The starting design is an antibody Fv modelled against a NUDIX hydrolase from Emticicia, possibly a single domain of it. Nothing is measured in a lab: structures and outcomes alike are computed.

Target sequence: MPIKTQEAALKFYGHQIRVRVCGICIENEQILLVCHKGIVNDNDVWLPPGGGVEDGEQLPNALAREFLEETGLEIRVGRFLFVSEFIHYPLHGVELYFEVKVVSGALRTGHDPEADHHLQVIKEVKWVPVKNREYVSEELYRKINNQDV

Starting design: VH: QVQLVQSGAEVKKPGASVKVSCKASGYNFLAFQIHWVRQAPGQGLEWMGTIFIRYDATNYAQKFQGRVSMTRDTSTSTVYMELSSLRYEDTAVYYCARNMTGIIFNFGISPYNNLLYWGQGTLVTVSS VL: QSVLTQPASVSGSPGQSITISCTGTSSDVGGFDSVSWYQQHPGKAPKLMIYEDSKRASGVSSRFSGSKSGNTASLTISGLQAEDEADYYCFSELPYGKNVFGGGTKLTVL

Modelled complex:
């Protein structure tokens, strides 16, 4: 029954857990964060750089790729720190957090998205004091401290 | 300013289909989910389903499985809800609503379904 | 399966406090941990009043408060005013992405 087999395969892949990687980059008591505009109750939220892992892609390579795309920086991926899980049916994601260190590059500056009709809005990227609660949530701060980053 | 503007009222015969549009503006369309909620005359609110725009993923209430289709056009920031095989009891006002919090995977932030912004509603009347 | 049960109606006099209950049968009110409340005046779209059990939406009067204990969520309106006369719905996410409104409660201000 080829149709039943194909349907089973489609159902299996349609319920796959999505894997994302994120980098905790701390230098001089500052953490590198990316702005997500108006996402949480109409407020901006600042989160570590990261993104989805592509099929066949090693986790450190995915993180380096996403970090370069979002920040303009080349990094060295270090130790694993912690995991977080996101479940909002039918979406299911697992985010793996790694310590990262900057190797080279110049931090991407924000620019006016209205100046280019064909580009996605460029996310703002900032070094922020790790203790600055306007940018760093209590949960993020606690997880970073628990890992002695 | 967030706005959801829906298409106008429709009159349909039993067995037909209806497609209601919801044009979004004033926010990052890809980042949020849109819900559809209906209300039959004199009745309560009934959740029909959700579309997750970036992922083109849908989650339908079991009652509507097989009859409802939610789609989106990212070039016009518009969501569509199509209900097929219409019955008299499908006569209702149909609302689109945007969730308060978009999809963010970081730190296991799990957006609850809090319907913050609502369209004006679209009356669909099913009659002979 | 799980249904959110609200009283069909409640009433109160101006200045009084009233409470509208929303009861689930298992983890549906408390299970995935977020009840929201909507006010609807005749002919209007619903308006979010309370989210995440007890947080007020922006611009909502402090006369509105929410709470949850066990399988029951409550919306309390203090200092009742004529414009509070409306229908009120609780809403919650249930397991496996099921979302459900309560049956609604008509509030009459006497």
């Amino acid at each position: 029954m080829p149709i039943k087999t194909q349907e089973a395969a489609l159902k299996f892949y349609g319920h796959q857990i999505r894997v994302r990687v994120c980098g905790i980059c701390i230098e001089n008591e500052q953490i590198l964060l990316v702005c997500h505009k108006g996402i949480v109750n109409d407020n901006d939220v600042w989160l570590p750089p990261g993104g989805g892992v592509e099929d066949g892609e090693q986790l450190p390579n995915a993180l380096a790729r996403e970090f370069l795309e979002e920040t303009g920086l080349e990094i060295r991926v270090g130790r694993f720190l912690f995991v977080s899980e996101f479940i909002h049916y039918p979406l299911h994601g697992v985010e793996l957090y790694f310590e990262v260190k900057v190797v080279s590059g110049a931090l991407r500056t924000g620019h006016d998205p209205e100046a280019d009709h064909h580009l996605q809005v460029i996310k703002e990227v900032k070094w922020v004091p790790v203790k600055n609660r306007e940018y760093v949530s209590e949960e993020l701060y606690r997880k970073i401290n628990n890992q002695d980053v | 300013q967030v706005q959801l503007v829906q298409s106008g009222a429709e009159v349909k015969k039993p067995g037909a289909s209806v497609k209601v549009s919801c044009k979004a503006s004033g926010y990052n369309f890809l980042a949020f989910q849109i819900h559809w909620v209906r209300q039959a005359p004199g009745q309560g609110l009934e959740w029909m389903g959700t579309i997750f725009i970036r992922y083109d993923a849908t989650n339908y209430a079991q009652k509507f499985q097989g009859r409802v289709s939610m789609t989106r056009d990212t070039s016009t920031s518009t969501v569509y809800m199509e209900l097929s095989s219409l019955r008299y009891e499908d006569t209702a006002v149909y609302y689109c609503a945007r969730n308060m919090t978009g999809i963010i995977f970081n730190f296991g932030i799990s957006p609850y379904n809090n319907l913050l912004y609502w369209g004006q509603g679209t009356l669909v009347t099913v009659s002979s | 399966q799980s249904v959110l049960t609200q009283p069909a109606s409640v009433s109160g006099s101006p200045g009084q406090s009233i409470t509208i209950s929303c009861t689930g049968t298992s983890s549906d009110v408390g299970g995935f941990d977020s009840v929201s409340w909507y006010q609807q005046h005749p002919g209007k779209a619903p308006k979010l009043m309370i989210y995440e059990d007890s947080k007020r939406a922006s611009g909502v009067s402090s006369r509105f408060s929410g709470s949850k204990s066990g399988n029951t969520a409550s919306l309390t309106i203090s200092g009742l005013q004529a414009e509070d006369e409306a229908d009120y719905y609780c809403f919650s996410e249930l397991p496996y992405g099921k979302n459900v409104f309560g049956g609604g409660t008509k509030l009459t201000v006497l």

Numbering is sequential along each chain. Binder residues are marked heavy or light, and all others belong to the target.

CDR-H3 dominates the interface. Heavy Phe105 and Phe107 lie on the target's strands, heavy Met100 through Gly102 follow the loop from Ile39 to Asn41, and CDR-H2 covers His88 through Leu91. Each candidate is made from the template, the best design so far, and compared with it.

The heavy M100L variant is thought to leave this binder better able to bind the target. Like methionine, leucine packs against Asn41, but this CDR-H3 position now also forms a backbone-to-backbone hydrogen bond with it. The less flexible side chain may settle the two loops together, outweighing the loss of heavy Thr101's contact with Val40 and heavy Phe107's backbone bond to Ser84. The mutation enters the template.

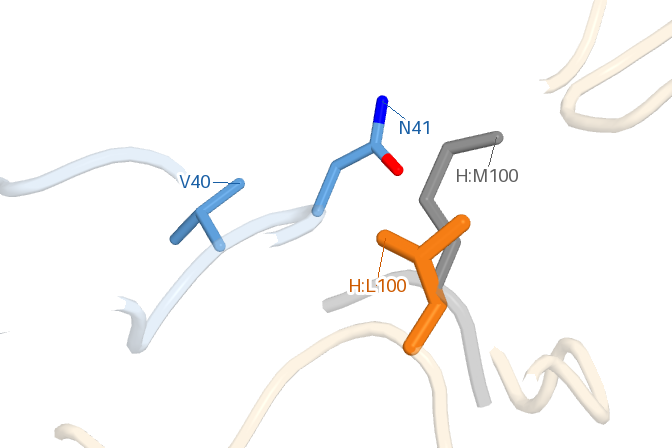
Heavy M100L beside Val40 and Asn41, with the old side chain gray, the new one orange and target residues blue. Throughout, dashed lines are the polar contacts of just the one model drawn; only those that persist from model to model count as bonds in the text.

Owing to heavy F52Y, I103V, N106I and N113D together, the modelled complex weakens. In CDR-H2, heavy Tyr52 adds a hydrogen bond to His88 but loses Tyr89. The CDR-H3 replacements keep their partners: heavy Val103 touches Leu91, heavy Ile106 touches Leu47 and heavy Asp113 bonds to His88. Light Tyr51 and Tyr96 even gain contacts, so the cause is unclear. The template stands.

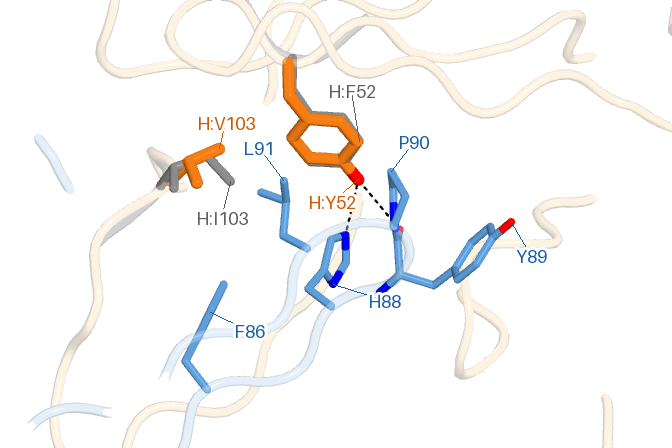
Heavy F52Y and I103V with Phe86, His88, Tyr89, Pro90 and Leu91.

Predicted binding after light E93R is much weaker. The CDR-L3 glutamate only grazes His88, and arginine finds no stable partner. However, heavy Pro111 and Asn113 both lose their hydrogen bonds to His88, suggesting that the longer, oppositely charged side chain unsettles the neighbouring CDR-H3. The mutation is dropped.

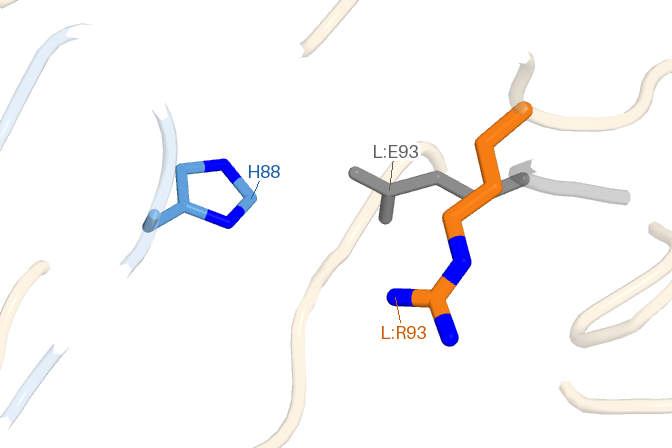
Light E93R near His88.

Put simply, heavy A57I with light Y96F is expected to make this binder stick to the target more tightly. Heavy Ile57 in CDR-H2 brushes Pro90 and Leu91, as alanine does, and just reaches Gly14 and Arg18. In CDR-L3, light Phe96 packs against Tyr89, which the tyrosine only skims. More nonpolar surface around this turn plausibly helps, though the two contributions cannot be separated. Both join the template.

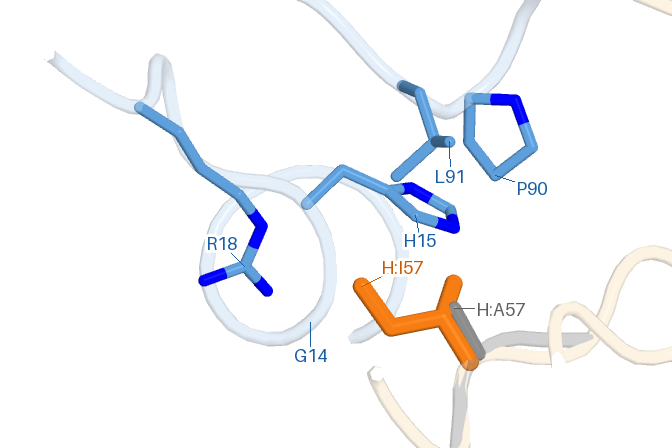
Heavy A57I with Gly14, His15, Arg18, Pro90 and Leu91.

The candidate combining heavy N106G and light E93R is predicted to be far less able to bind. Glycine keeps the CDR-H3 backbone bond to Glu95 but gives up packing on Leu47. Light Arg93 now bonds to the Ile87 backbone, and heavy Arg98 gains a salt bridge to Asp42, while light Tyr51 loses its bond to Asn41. Light E93R is the likelier cause, given its effect alone. Neither is kept.

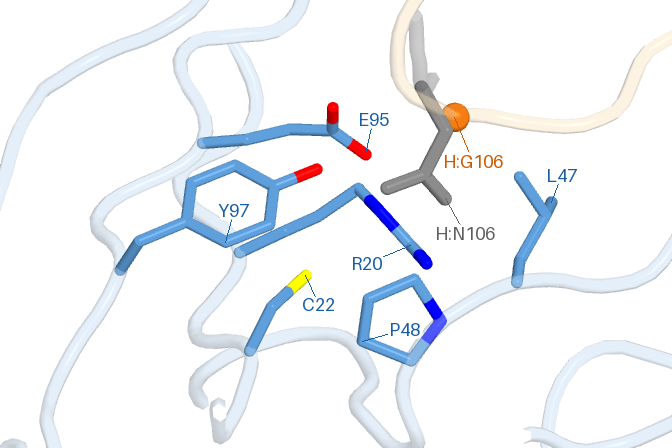
Heavy N106G among Arg20, Cys22, Leu47, Pro48, Glu95 and Tyr97.

Owing to heavy I104L, the predicted complex weakens sharply. Isoleucine at this CDR-H3 position nestles against His36, Ile39 and Leu47, and leucine keeps these and adds Val45. The contacts do not explain the drop, though the site may prefer isoleucine's branching close to the backbone. Isoleucine stays.

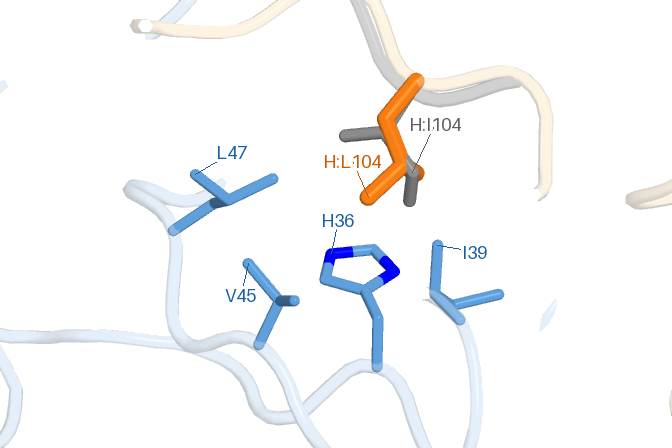
Heavy I104L with His36, Ile39, Val45 and Leu47.

Computed binding after heavy F29L, P111Y and N113L plus light Y51T is much weaker, and no reliable pose emerges. In the template, heavy Phe29 rests on Leu119, heavy Pro111 and Asn113 hydrogen bond to His88, and light Tyr51 in the framework bonds to Asn41. Leucine cannot replace asparagine's side-chain bond, and removing proline may loosen CDR-H3, but no single mutation can be blamed. All are discarded.

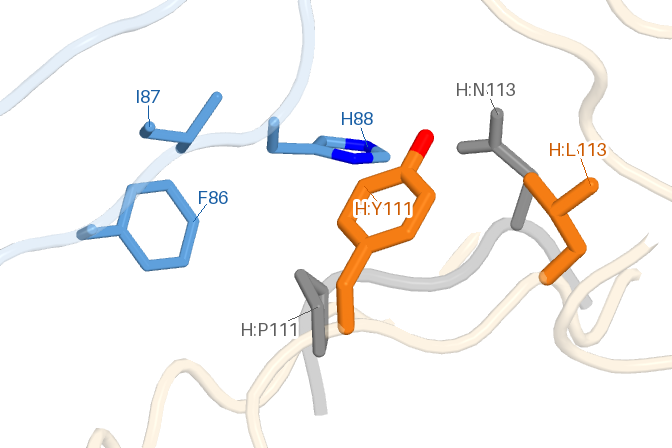
Heavy P111Y and N113L laid onto the template's pose, with Phe86, Ile87 and His88.

Heavy I103L is expected to make the binder stick less tightly. Both side chains pack on Phe86 and Leu91 from CDR-H3, and heavy Ile57 gains contact with Pro90. With no partner lost, a subtler difference in shape or loop conformation may be responsible. The template is unchanged.

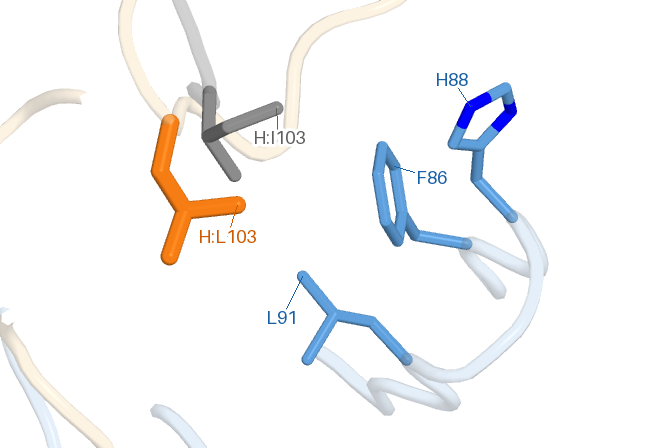
Heavy I103L against Phe86, His88 and Leu91.

The variant with heavy F32G and F107M is thought to be far less able to bind, and it cannot be placed with confidence. In the template, heavy Phe32 of CDR-H1 covers Ile39, while heavy Phe107 sits among Phe82, Ser84, Tyr97, Glu139 and Leu140. Glycine leaves no side chain, and flexible methionine lacks a flat ring, so either site could suffer. Both phenylalanines remain.

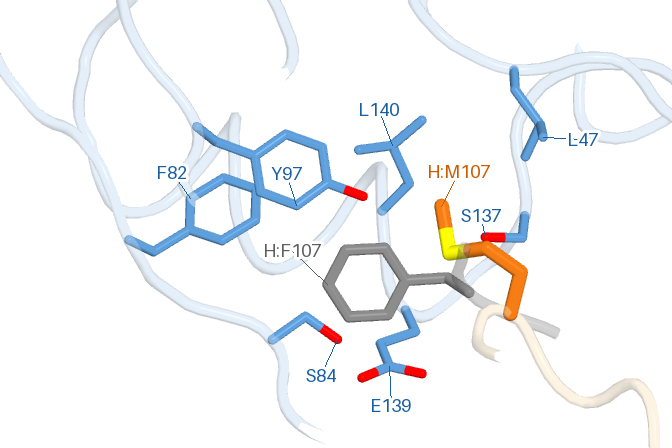
Heavy F107M with Leu47, Phe82, Ser84, Tyr97, Ser137, Glu139 and Leu140.

Owing to light F96A, the modelled complex weakens greatly. Phenylalanine packs against Tyr89, whereas alanine hardly reaches it, and a salt bridge gained between heavy Arg98 and Asp42 does not compensate. This single mutation suggests that covering the Tyr89 ring matters. It is not adopted.

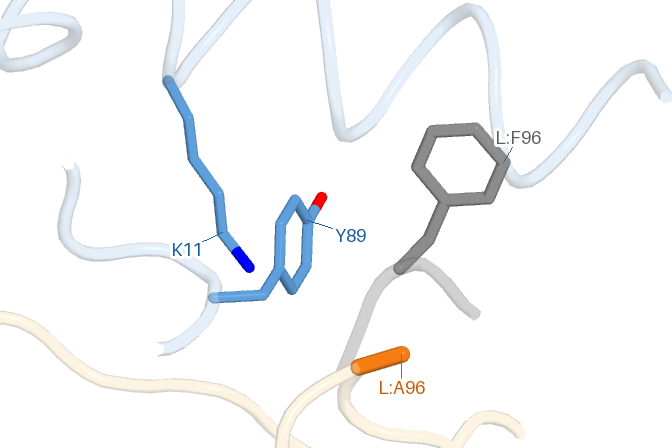
Light F96A near Lys11 and Tyr89.

Predicted binding after heavy F32A and I57D is much weaker, with no dependable pose. Alanine removes the ring that lies on Ile39, and aspartate puts a charge where isoleucine brushes nonpolar Pro90 and Leu91. Either could be costly, and the template keeps neither.

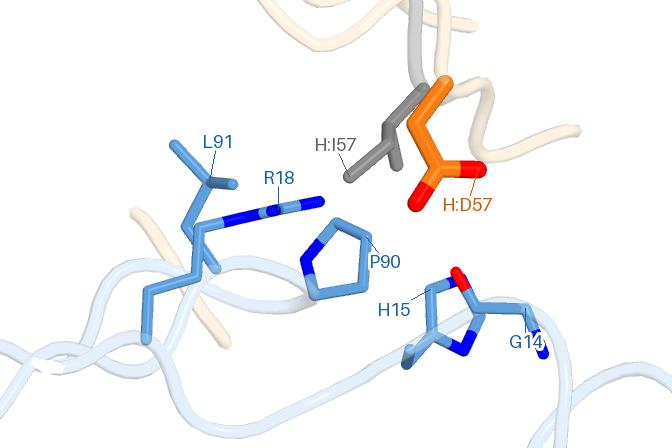
Heavy I57D laid onto the template's pose, with Gly14, His15, Arg18, Pro90 and Leu91.

Heavy F32M with light Y51R is expected to make the binder stick far less tightly, and its placement is uncertain. These mutations replace the ring on Ile39 and the tyrosine bonded to Asn41, both holding the same target loop. Heavy Phe32 looks important, although each of its replacements comes with another mutation. The pair is set aside.

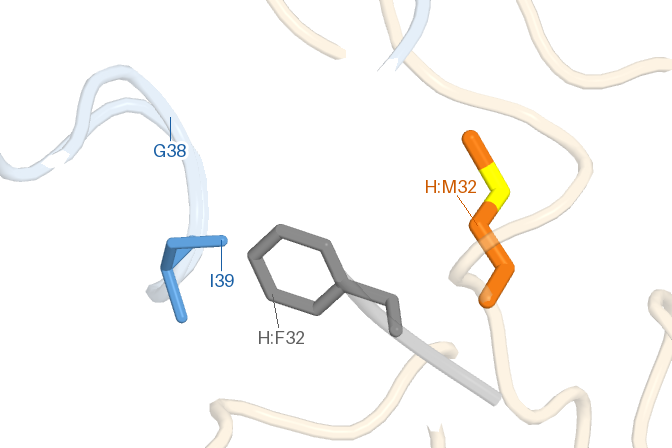
Heavy F32M beside Gly38 and Ile39.

The heavy L100I variant is predicted to be much less able to bind. Isoleucine preserves both the packing and the backbone bond with Asn41, but elsewhere heavy Gln33 loses its hydrogen bond to His88. Branching beside the backbone, which leucine and methionine both lack, may shift CDR-H3. Leucine stays.

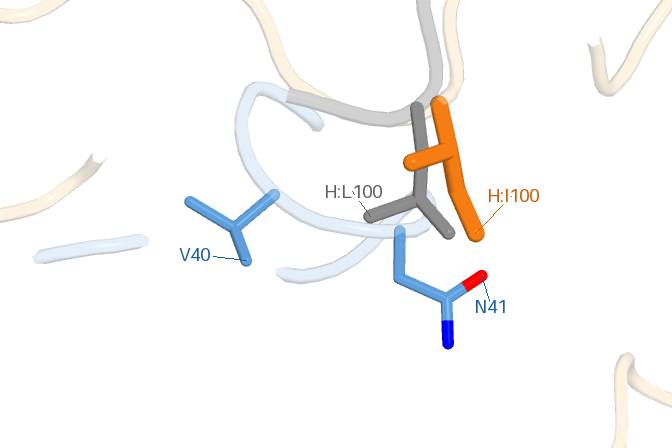
Heavy L100I beside Val40 and Asn41.

Owing to heavy L100M and N106G, the computed complex weakens. Methionine retains the Asn41 contacts, backbone bond included, so that bond alone is unlikely to explain leucine's earlier advantage. Glycine leaves only faint contact with Leu47 and Glu95. Heavy Arg98 and Thr101 gain contacts, while heavy Asn28 loses Val121. The result fits a preference for leucine without isolating the glycine's effect, and the template stands.

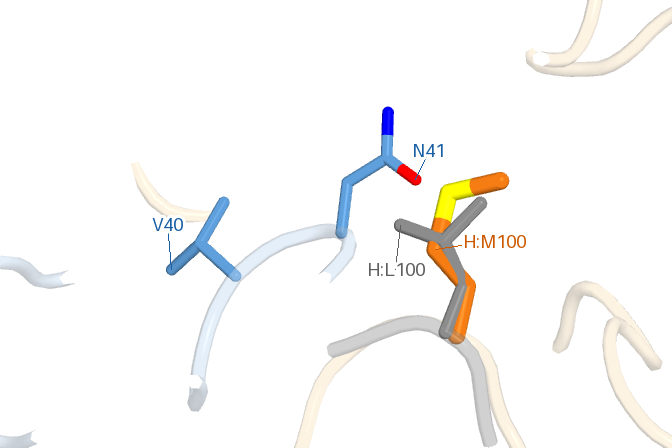
Heavy L100M beside Val40 and Asn41.

Predicted binding after heavy F107Y, I109M and L116Y plus light F96R is weaker. Heavy Tyr107 keeps Phe82, Ser84 and Glu139 but trades Tyr97 and Leu140 for Lys143, perhaps to accommodate its hydroxyl. Heavy Met109 still packs on Val40, heavy position 116 stays peripheral, and light Arg96 only skims Tyr89. Heavy Leu100 loses its backbone bond to Asn41 as heavy Thr101 gains a hydrogen bond there. With several plausible causes, the whole set is dropped.

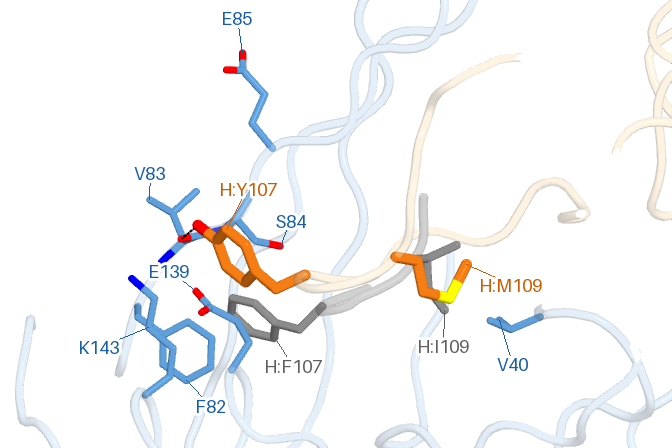
Heavy F107Y and I109M with Val40, Phe82, Val83, Ser84, Glu85, Glu139 and Lys143.

Heavy Q33I, R54K and N106G with light G97R are expected to make the binder stick more tightly. Heavy Ile33 gives up glutamine's bond to His88, heavy Lys54 loses a marginal contact with Glu114, and heavy Gly106 only grazes Leu47 and Glu95. In CDR-L3, light Arg97 packs on Tyr89, which glycine scarcely reaches. Heavy Phe52 also gains Tyr89, and heavy Ile57 settles on Pro90 and Leu91 as heavy Ile103 leaves Leu91. Fuller coverage of this turn may explain the gain, though no mutation is isolated. All are carried forward.

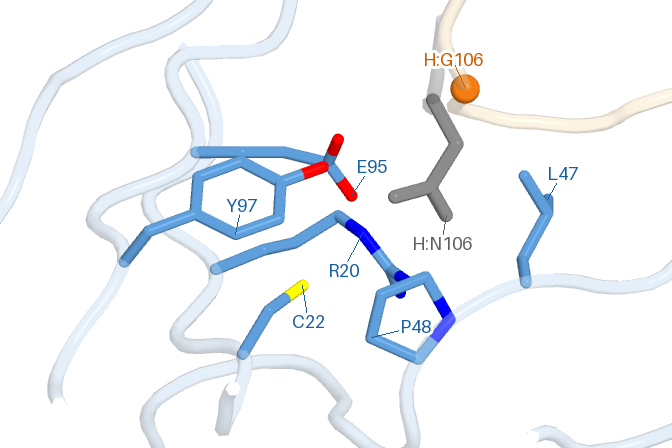
Heavy N106G with Arg20, Cys22, Leu47, Pro48, Glu95 and Tyr97.

This candidate is the best overall, with a confidently modelled interface and far better predicted binding than the start. It carries heavy Q33I, R54K, A57I, M100L and N106G, and light Y96F and G97R.

Final design: VH: QVQLVQSGAEVKKPGASVKVSCKASGYNFLAFIIHWVRQAPGQGLEWMGTIFIKYDITNYAQKFQGRVSMTRDTSTSTVYMELSSLRYEDTAVYYCARNLTGIIFGFGISPYNNLLYWGQGTLVTVSS VL: QSVLTQPASVSGSPGQSITISCTGTSSDVGGFDSVSWYQQHPGKAPKLMIYEDSKRASGVSSRFSGSKSGNTASLTISGLQAEDEADYYCFSELPFRKNVFGGGTKLTVL

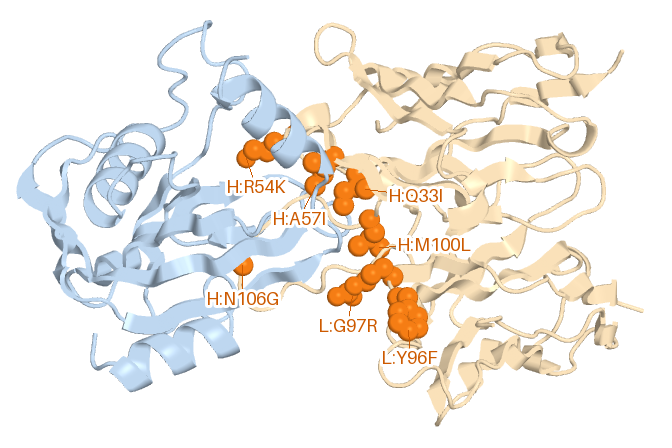
The whole final complex, with the target pale blue, the binder pale orange and side chains that differ from the start as orange spheres.

The predictions favor a largely hydrophobic CDR-H3 across the target's strands, with isoleucine at heavy 103 and 104, heavy Phe105 over Arg20 and Phe86, and heavy Phe107 among Phe82, Tyr97 and Leu140. Along the Ile39 to Asp42 loop, they favor leucine at heavy 100 and retaining heavy Phe32, the backbone bond from heavy Gly102, and the polar contacts of heavy Arg98, heavy Tyr117 and light Tyr51. From His88 to Leu91, they favor keeping heavy Pro111 and Asn113 and supplying sizeable side chains: heavy Phe52 and Ile57, light Phe96 and Arg97. Several of these preferences rest only on grouped mutations or untested contacts.

The clearest things to avoid, by prediction, are arginine at light 93, alanine at light 96, and exchanging leucine and isoleucine at heavy 100, 103 or 104, where exact shape appears to matter as much as hydrophobicity.